Q: The target is GrpE protein homolog from Onchocerca, and the binder is a small helical protein. What are the two starting sequences, and what kind of evidence is there?
Target: FFFQVADILDLAVGAVKKEDLDNNASLKNLFEGLEMTRTVLQKTFVKHGLKQISPEGEKFDPVLHEAVFQIPKDQAKFESGRVAQVIKIGYALQNRPIRAAKVGVVQ
Starting binder: SIEEDEEDERQLRRARREFRRLVRVQFRIAERNRRRGKITERQYRAFRRALRVFLREGEGMFELPIRVIRELRRERERARAAAQ

The two are predicted to dock like this:
Amino acid sequence: FFFQVADILDLAVGAVKKEDLDNNASLKNLFEGLEMTRTVLQKTFVKHGLKQISPEGEKFDPVLHEAVFQIPKDQAKFESGRVAQVIKIGYALQNRPIRAAKVGVVQ
Amino acid sequence: SIEEDEEDERQLRRARREFRRLVRVQFRIAERNRRRGKITERQYRAFRRALRVFLREGEGMFELPIRVIRELRRERERARAAAQ
Repeated sequence: FFFQVADILDLAVGAVKKEDLDNNASLKNLFEGLEMTRTVLQKTFVKHGLKQISPEGEKFDPVLHEAVFQIPKDQAKFESGRVAQVIKIGYALQNRPIRAAKVGVVQ
Repeated sequence: SIEEDEEDERQLRRARREFRRLVRVQFRIAERNRRRGKITERQYRAFRRALRVFLREGEGMFELPIRVIRELRRERERARAAAQ
């Protein structure tokens, strides 16, 4: 359940250049405050035992993952039986899956 | 248990309210910076737009686990009632 600061900055980049952030402390402080808020969000989810299931490169696990397609191993960067791609992130609450990750698996 | 799911839901709803409050603080700081001339109107509008997206996405992150816990609780309540 996490945002990347770079993704939020990219949303704003159409009106604000990265050089402008380096040259304006008030503007930079606003974006740093947004990152701090994101960090509090991350800590809140960790505190309640809420975790993302995003298993690229990991061994396929039918408890945590739902296979929605397969990739031939001659086209994949991982070994057969591993998750090649995460289509939709899953979630667990205190290690209990509440939504499986939807994945493509290497044949 | 039903009681554990109710407590988890209550805590996630409380955390969602606190997240909204923290985001509203960021709106106020941005508005103050605009009034004081510390950022341009264009920079203010860009930051406000990003903050709206951040608020929407963050609230959405709470919404899924809250909905799932409610559904699990309802299923357990139906199963208990059917066993009576």

A: Every structure here is a computer model, and every effect on binding is a prediction made by scoring those modelled interfaces, not a laboratory measurement.

Q: Step 1 makes four replacements in the binder: Ala15Tyr and Ala30Glu on helix 1, and Ala46Val and Pro65Ala on helix 2. What happens?

A: Together they are predicted to weaken binding, so the starting design remains the best design so far. In that design, binder Ala15 lightly touches target Thr44 and His48, Ala30 sits against target Leu30, Ala46 against target Ala15, and Pro65 against target Leu50. With all four changed, the model no longer settles on a trustworthy placement, so no new contacts can be read. One likely contributor is Ala30Glu, which sets a charge where a small nonpolar side chain had met a leucine, but the four are not separated.

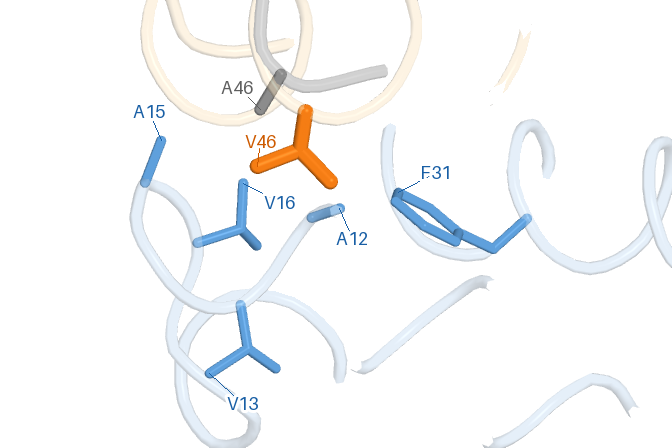
Close-up of Ala46Val, with the variant laid onto the earlier design's pose: old side chain gray, new one orange, and target residues including Ala12, Ala15 and Phe31 blue. Dashes in these pictures mark polar contacts in a single prediction; a bond that most other predictions lack is treated as absent in the text.

Q: Step 2 pairs Leu12Ser on helix 1 with Ile39Met in the loop between the helices. Does the interface accept them?

A: This pair is predicted to weaken binding, and neither replacement is kept. Leu12 has no steady contact with the target beforehand, while Ile39 nestles against target Leu27 and Leu30. Afterwards the binder's position is too uncertain to interpret. Methionine is still nonpolar, so loss of greasy character at position 39 cannot be the explanation; the polar serine may matter more, but the contacts don't settle it.

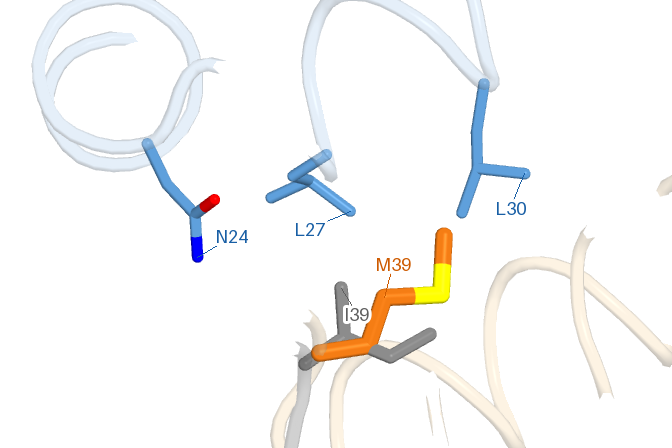
Close-up of Ile39Met, with the variant laid onto the earlier design's pose, near target Asn24, Leu27 and Leu30.

Q: Step 3 is a single replacement in the middle of helix 1, Phe19Tyr, which adds a hydroxyl to an aromatic ring. What is its effect?

A: It is predicted to leave binding about unchanged, and Phe19 stays in the best design so far. Phe19 lies against target Leu41; Tyr19 keeps that contact and adds one with target Thr37. Tyrosine retains the aromatic ring, which probably explains why the swap is tolerated, and the extra contact brings no predicted gain.

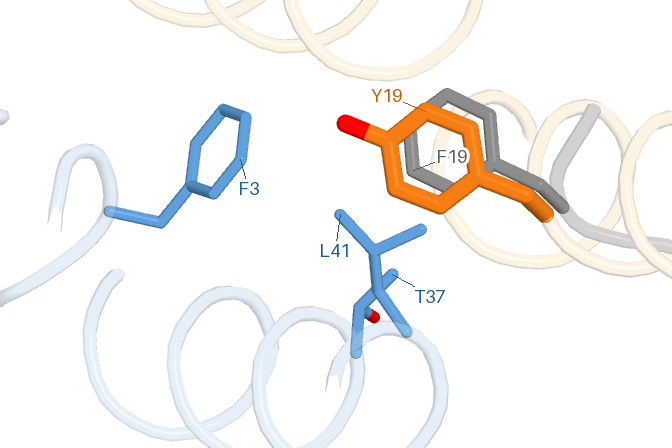
Close-up of Phe19Tyr beside target Phe3, Thr37 and Leu41.

Q: Step 4 combines Lys38Arg in the loop with Gln43Arg, Phe62Val and Pro65Leu on helix 2. How does that group fare?

A: The group is predicted to weaken binding, and the best design so far is still the starting one. Before the change, the backbone of Lys38 hydrogen-bonds to target Asn24, Gln43 rests on target Leu27, Phe62 fills a space beside target Leu41, Thr44 and Phe45, and Pro65 meets target Leu50. None of these contacts can be confirmed afterwards, because the modelled pose is unreliable. Valine is much smaller than phenylalanine, so lost packing at position 62 is a plausible part of the problem, though any of the four could contribute.

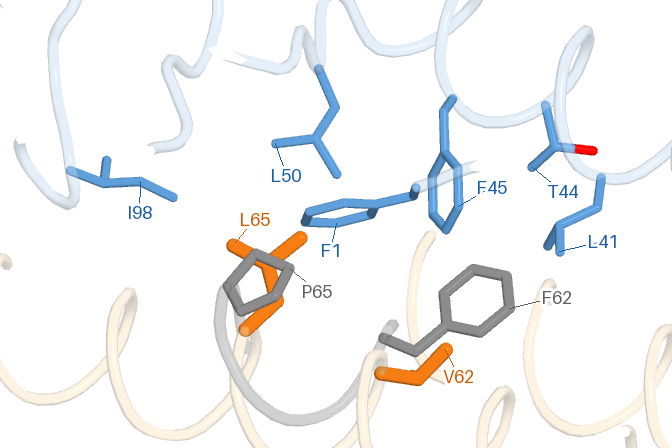
Close-up of Pro65Leu and Phe62Val, with the variant laid onto the earlier design's pose, near target Leu41, Thr44, Phe45 and Leu50.

Q: Step 5 changes two neighbors toward the end of helix 2: Met61Ile and Phe62Tyr. Both new side chains are still sizeable. Is that enough?

A: Apparently not: the pair is predicted to weaken binding, and both original residues stay. Met61 reaches a cluster of target phenylalanines, Phe1, Phe2, Phe3 and Phe45, while Phe62 packs against target Leu41, Thr44 and Phe45. The changed binder has no dependable modelled position. Tyr62 would bring a polar hydroxyl into largely nonpolar surroundings, and Ile61 is shorter than methionine; either could hurt, and the step cannot say which does.

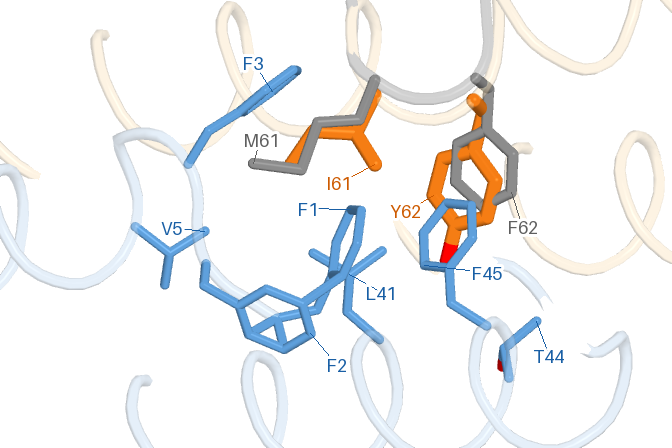
Close-up of Met61Ile and Phe62Tyr among target Phe1, Phe2, Phe3, Leu41, Thr44 and Phe45.

Q: Step 6 makes two replacements on helix 2. Leu51Phe enlarges a nonpolar side chain, and Leu64Glu exchanges a nonpolar one for a negative charge. What do they do?

A: Together they are predicted to strengthen binding, and both carry forward in a new best design so far. Leu51 only grazes target Leu34, whereas Phe51 packs against it properly. Leu64 touches target Tyr91 and Arg99; Glu64 keeps Tyr91 and forms a salt bridge with Arg99. Nearby, Phe47 gains target Val16 and Leu27, while Phe54 gives up Phe3 and Leu34 for Val5, and Arg42 loses target Ala15. Opposite charges at Glu64 and Arg99 offer a sensible reason, but the credit belongs to the pair.

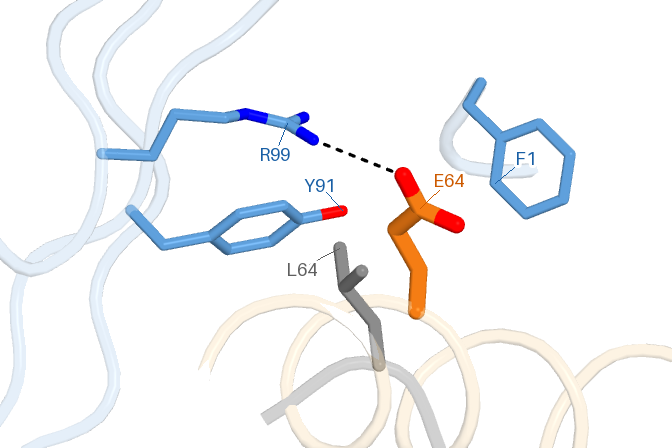
Close-up of Leu64Glu beside target Phe1, Tyr91 and Arg99.

Q: Step 7 replaces Gln43, near the start of helix 2, with a negatively charged residue: Gln43Glu. Does the charge matter?

A: Hardly: binding is predicted to stay about the same, and Gln43 is retained. Both side chains rest on target Leu27. Glu43, however, also comes close to target Asp20, which carries the same negative charge. That repulsion may cancel any benefit, though the predicted effect is neutral rather than harmful.

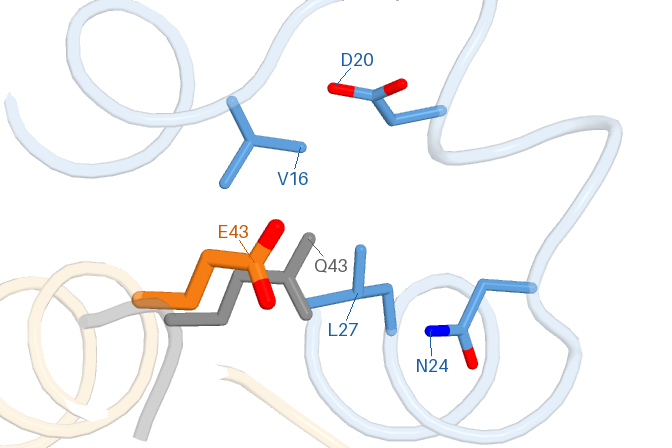
Close-up of Gln43Glu near target Val16, Asp20, Asn24 and Leu27.

Q: Step 8 puts leucine at two helix 2 positions. Phe51Leu undoes one of the carried replacements, and Val68Leu adds a little bulk farther along. What follows?

A: The prediction shows no real change, so Phe51 and Val68 both remain. Leu51 returns to a faint touch on target Leu34, and Leu68 keeps all of Val68's contacts, with target Tyr91, Ile98 and Arg99. Phe54 regains Leu34 but loses Val5, Phe47 loses Val16 and Leu27, and binder Arg67 ends up near the like-charged target Arg99. All the swapped residues are nonpolar, which may be why the interface adapts. The result also cautions against giving Phe51 sole credit for the earlier gain.

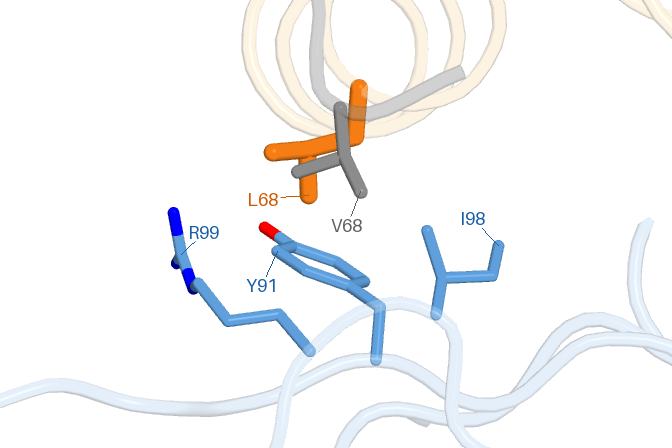
Close-up of Val68Leu against target Tyr91, Ile98 and Arg99.

Q: Step 9 joins Ile39Asn in the loop with Gly58Trp on helix 2, the latter trading the smallest residue for the largest. What is the outcome?

A: The two are predicted to weaken binding greatly, and neither is kept. Ile39 had packed on target Leu27 and Leu30, and Gly58 had just brushed target Leu41. The variant yields no placement worth reading. Asparagine is a polar substitute for a nonpolar contact, and tryptophan needs far more room than glycine; both are reasonable suspects, and the step doesn't isolate either.

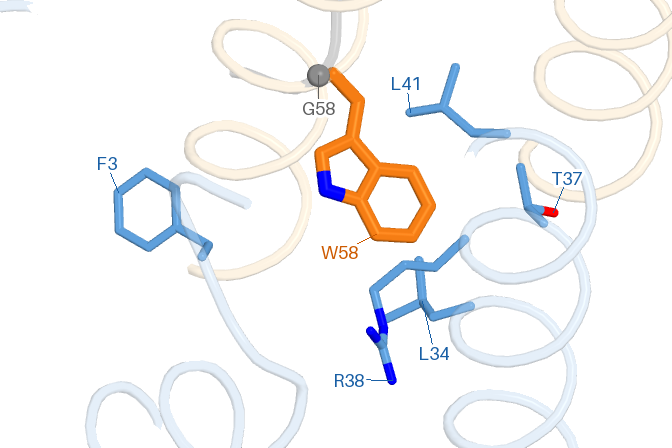
Close-up of Gly58Trp near target Phe3, Leu34, Thr37, Arg38 and Leu41.

Q: Step 10 swaps Gln26Thr on helix 1 and Phe47Tyr on helix 2, so one polar side chain shrinks and one aromatic ring gains a hydroxyl. Is binding affected?

A: It is predicted to be about the same, and the best design so far keeps Gln26 and Phe47. Gln26 sits on target Gly33, while Thr26 touches Thr37 instead. Phe47 contacts target Val16, Leu27, Leu30 and Phe31; Tyr47 holds Leu30 and Phe31, adds Leu34, and loses the other two. Elsewhere, Val23 meets target Thr37, Arg42 forms a salt bridge with target Asp20, and Glu64 hydrogen-bonds to target Tyr91. These gains may balance the lost packing.

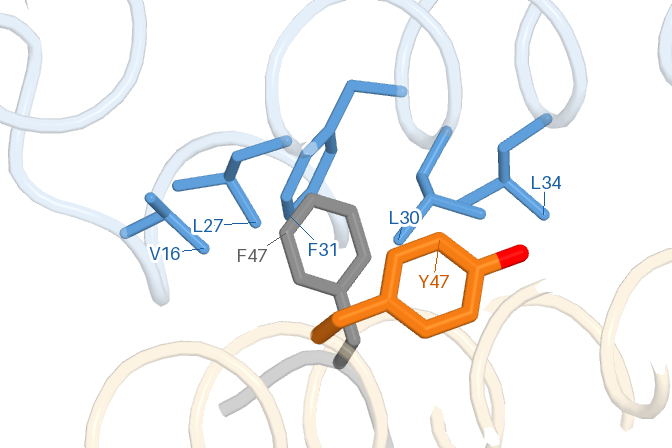
Close-up of Phe47Tyr among target Val16, Leu27, Leu30, Phe31 and Leu34.

Q: Step 11 makes four replacements: Arg16Lys, Leu22Arg and Ile29Lys on helix 1, and Phe54Leu on helix 2. Two nonpolar residues become charged, and one aromatic becomes smaller. How does the design respond?

A: The set is predicted to strengthen binding, and all four replacements carry forward into the new best design so far. Position 16 has no steady target contact before or after. Leu22 touches target Thr37 and Val40, and Arg22 keeps Val40. Ile29 packs on target Leu30; Lys29 keeps that and hydrogen-bonds to target Asn29. Phe54 contacts Val5, Ile8, Thr37, Arg38 and Leu41, of which Leu54 retains only Thr37, while Ala50 gains Leu34. Lysine's polar end suits Asn29, a possible source of the gain, but no single replacement is singled out.

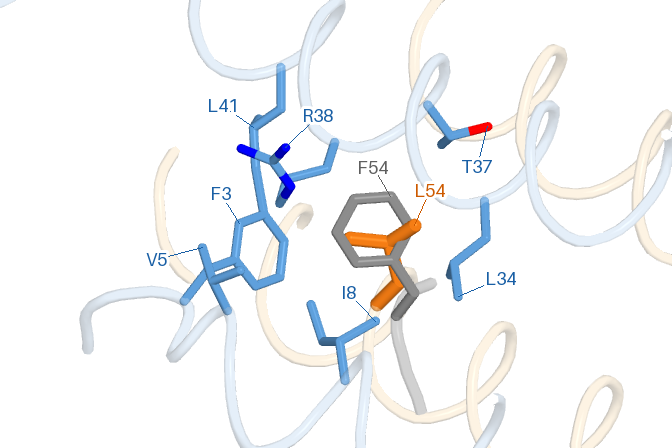
Close-up of Phe54Leu near target Val5, Ile8, Thr37, Arg38 and Leu41.

Q: Step 12 is a lone replacement near the far end of helix 2, Leu72Ile. The two side chains have the same atoms in a different arrangement. Does the shape make a difference?

A: Yes, it is predicted to weaken binding, and Leu72 stays. Both residues pack on target Ile98. Around them, the salt bridge between binder Asp5 and target Arg96 disappears, as does a close approach of like charges between binder Arg76 and Arg96, while Phe47 gains target Leu34. Losing the salt bridge could contribute, but these mixed changes do not clearly explain the result.

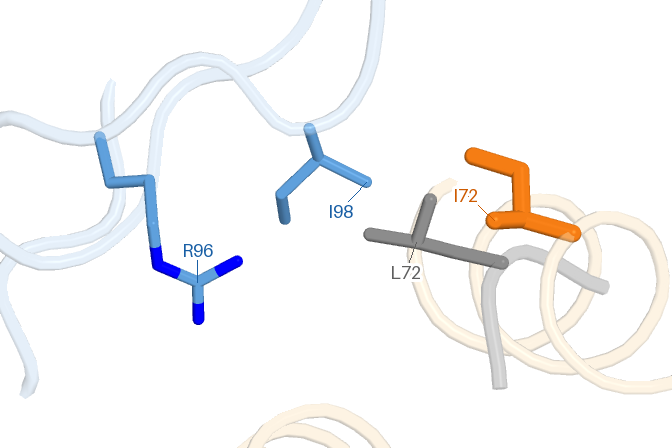
Close-up of Leu72Ile beside target Arg96 and Ile98.

Q: Step 13 introduces Asn33Leu at the end of helix 1 and Val68Glu on helix 2. One position becomes greasier, the other charged. Do they help?

A: No net effect is predicted, so Asn33 and Val68 remain. Asn33 barely meets target Ser26 and Leu30, while Leu33 packs on both. Val68 touches Ile98 and Arg99; Glu68 gives up Ile98 but forms a salt bridge with Arg99, and Glu64 gains a hydrogen bond to target Tyr91. At position 68, the attraction between opposite charges may make up for the lost nonpolar contact.

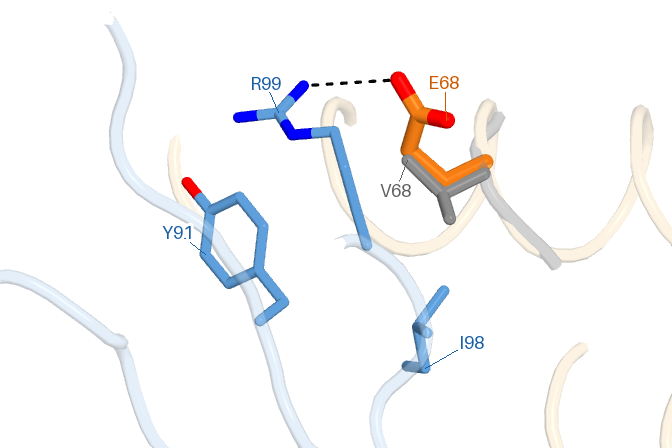
Close-up of Val68Glu near target Tyr91, Ile98 and Arg99.

Q: Step 14 returns to position 65 on helix 2, now with Pro65Met alone. A rigid, compact residue gives way to a long, flexible one. What does that do?

A: It is predicted to strengthen binding, and Met65 enters the new best design so far. Pro65 contacts target Leu50 and Tyr91. Met65 keeps Leu50 and reaches Phe45, His48 and Leu93, while its neighbor Met61 gains Leu50 and Tyr91, and Glu64 gains Ile98. Asp5 and Asp8 lose their salt bridges with target Arg96, and Asp8 also loses Leu93. Methionine's longer nonpolar side chain probably does more for this mostly greasy patch than those charge pairs did. Alanine and leucine here came only within losing groups, so their own effects remain unknown.

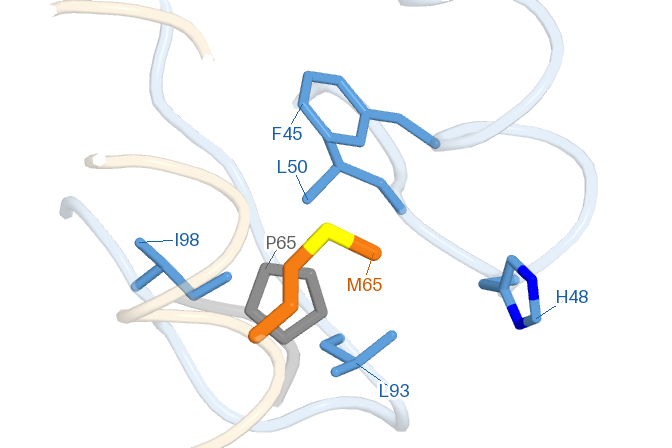
Close-up of Pro65Met, with the old binder laid onto the new pose, near target Phe45, His48, Leu50 and Leu93.

Q: Step 15 trims two helix 1 side chains: Phe19Leu and Lys29Ser. Can the interface spare them?

A: Binding is predicted to hold about level, and the best design so far keeps Phe19 and Lys29. Leu19 still packs on target Leu41 but loses Thr37. Ser29 only skims Leu30, without Lys29's hydrogen bond to Asn29. In exchange, Asp8 and Gln11 each hydrogen-bond to target His48, and Leu54 reaches Phe3. Those additions may offset the trimming.

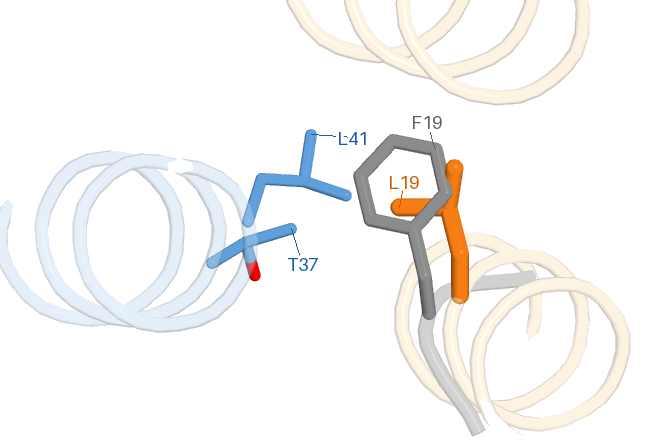
Close-up of Phe19Leu beside target Thr37 and Leu41.

Q: Step 16 changes two polar or charged residues: Gln11Glu on helix 1 and Arg56Gln on helix 2. Is there a response?

A: Little is predicted to change, and neither replacement is adopted. Glu11 packs on target His48 just as Gln11 does, and position 56 lacks a steady target contact with either residue. The preserved contact and the uninvolved position fit a neutral result.

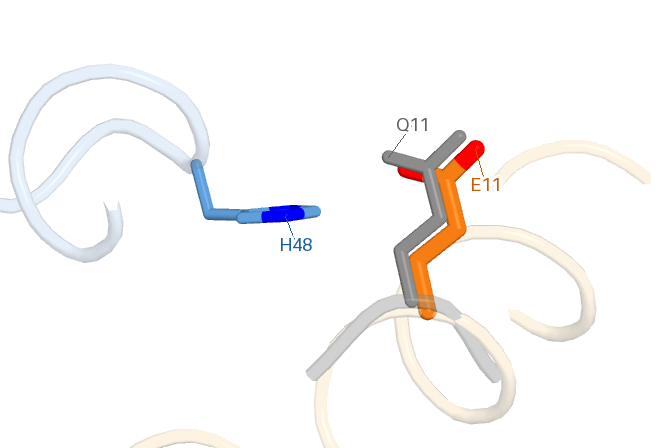
Close-up of Gln11Glu next to target His48.

Q: Step 17 tries Gln11His on helix 1 with Val53Met on helix 2. Does a ring at one site or extra length at the other improve matters?

A: Neither shows a benefit: predicted binding is essentially unchanged, and Gln11 and Val53 stay. His11 still packs on target His48, and Met53 still packs on target Ile8. Phe51 loses a contact with target Gly33. Keeping both local contacts probably accounts for the tolerance.

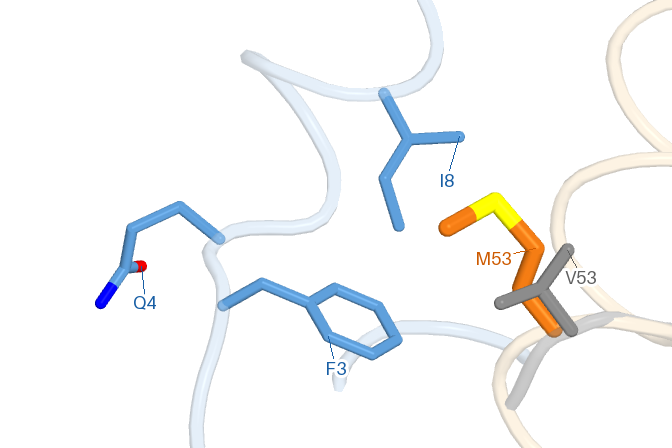
Close-up of Val53Met near target Phe3, Gln4 and Ile8.

Q: Step 18 replaces Lys29Leu on helix 1 and Phe47Lys, Val53Tyr and Arg56Glu on helix 2. What becomes of the interface?

A: The combination is predicted to weaken binding greatly, and none of it is kept. Lys29 had bonded to target Asn29 and packed on Leu30; Phe47 had packed on Val16, Leu27, Leu30, Phe31 and Leu34; Val53 had touched Ile8; Arg56 had no steady contact. The model now gives no credible arrangement. A charged lysine among the nonpolar partners of Phe47 is a likely liability, but the other three replacements may share the blame.

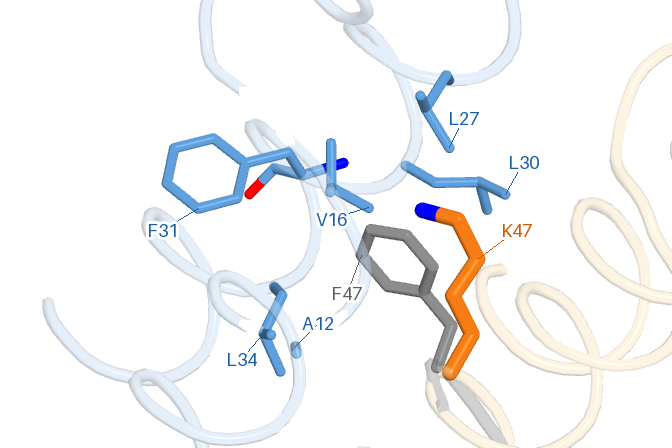
Close-up of Phe47Lys, with the variant laid onto the earlier design's pose, among target Val16, Leu27, Leu30, Phe31 and Leu34.

Q: Which design stands as the overall best?

A: It is the one from step 14, carrying Arg16Lys, Leu22Arg, Ile29Lys, Leu51Phe, Phe54Leu, Leu64Glu and Pro65Met. It is predicted to bind far more strongly than the start.
Best binder: SIEEDEEDERQLRRAKREFRRRVRVQFRKAERNRRRGKITERQYRAFRRAFRVLLREGEGMFEEMIRVIRELRRERERARAAAQ

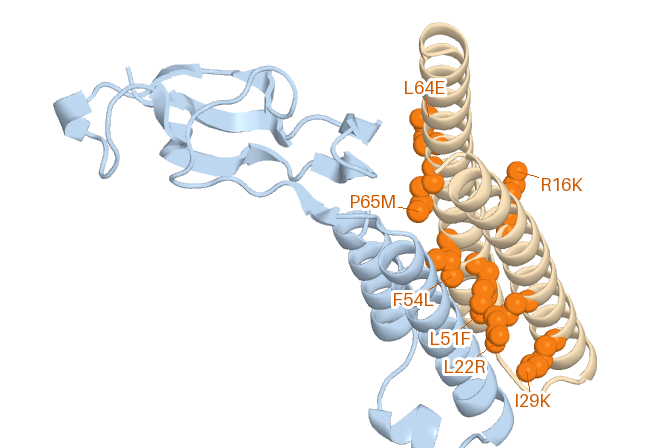
The whole final complex, with the target pale blue, the binder pale orange, and the side chains that differ from the start shown as orange spheres.

Q: What does this target want from a binder?

A: The predictions favor a nonpolar core on helix 2. Phe47 covers target Val16, Leu27, Leu30, Phe31 and Leu34; tyrosine there is tolerated, while lysine appears only in a badly losing group. Phe62 sits against Leu41, Thr44 and Phe45, and both groups that changed it lose, so keeping phenylalanine is the cautious choice. Met61 and Met65 cover Phe45 and Leu50, with Met65 the clearest single gain. Leu72 is best left alone, since even isoleucine costs predicted binding.

Helix 1 is more forgiving. Position 19 accepts phenylalanine, tyrosine or probably leucine against Leu41, and position 11 accepts glutamine, glutamate or histidine beside His48. Lys29 suits Asn29 and Leu30, though serine in its place, tested alongside another change, costs nothing overall. In the loop, a nonpolar Ile39 against Leu27 and Leu30 is the safer choice, as both pairs that altered it lose.

Charge works best at the edge, near target Arg96 and Arg99, where a negative residue can pair with it. Even so, such salt bridges are not indispensable: Pro65Met gains while losing two. What the predictions advise against is polar or charged residues facing the greasy helices, and great bulk at Gly58, though those warnings come from combined replacements and remain tentative.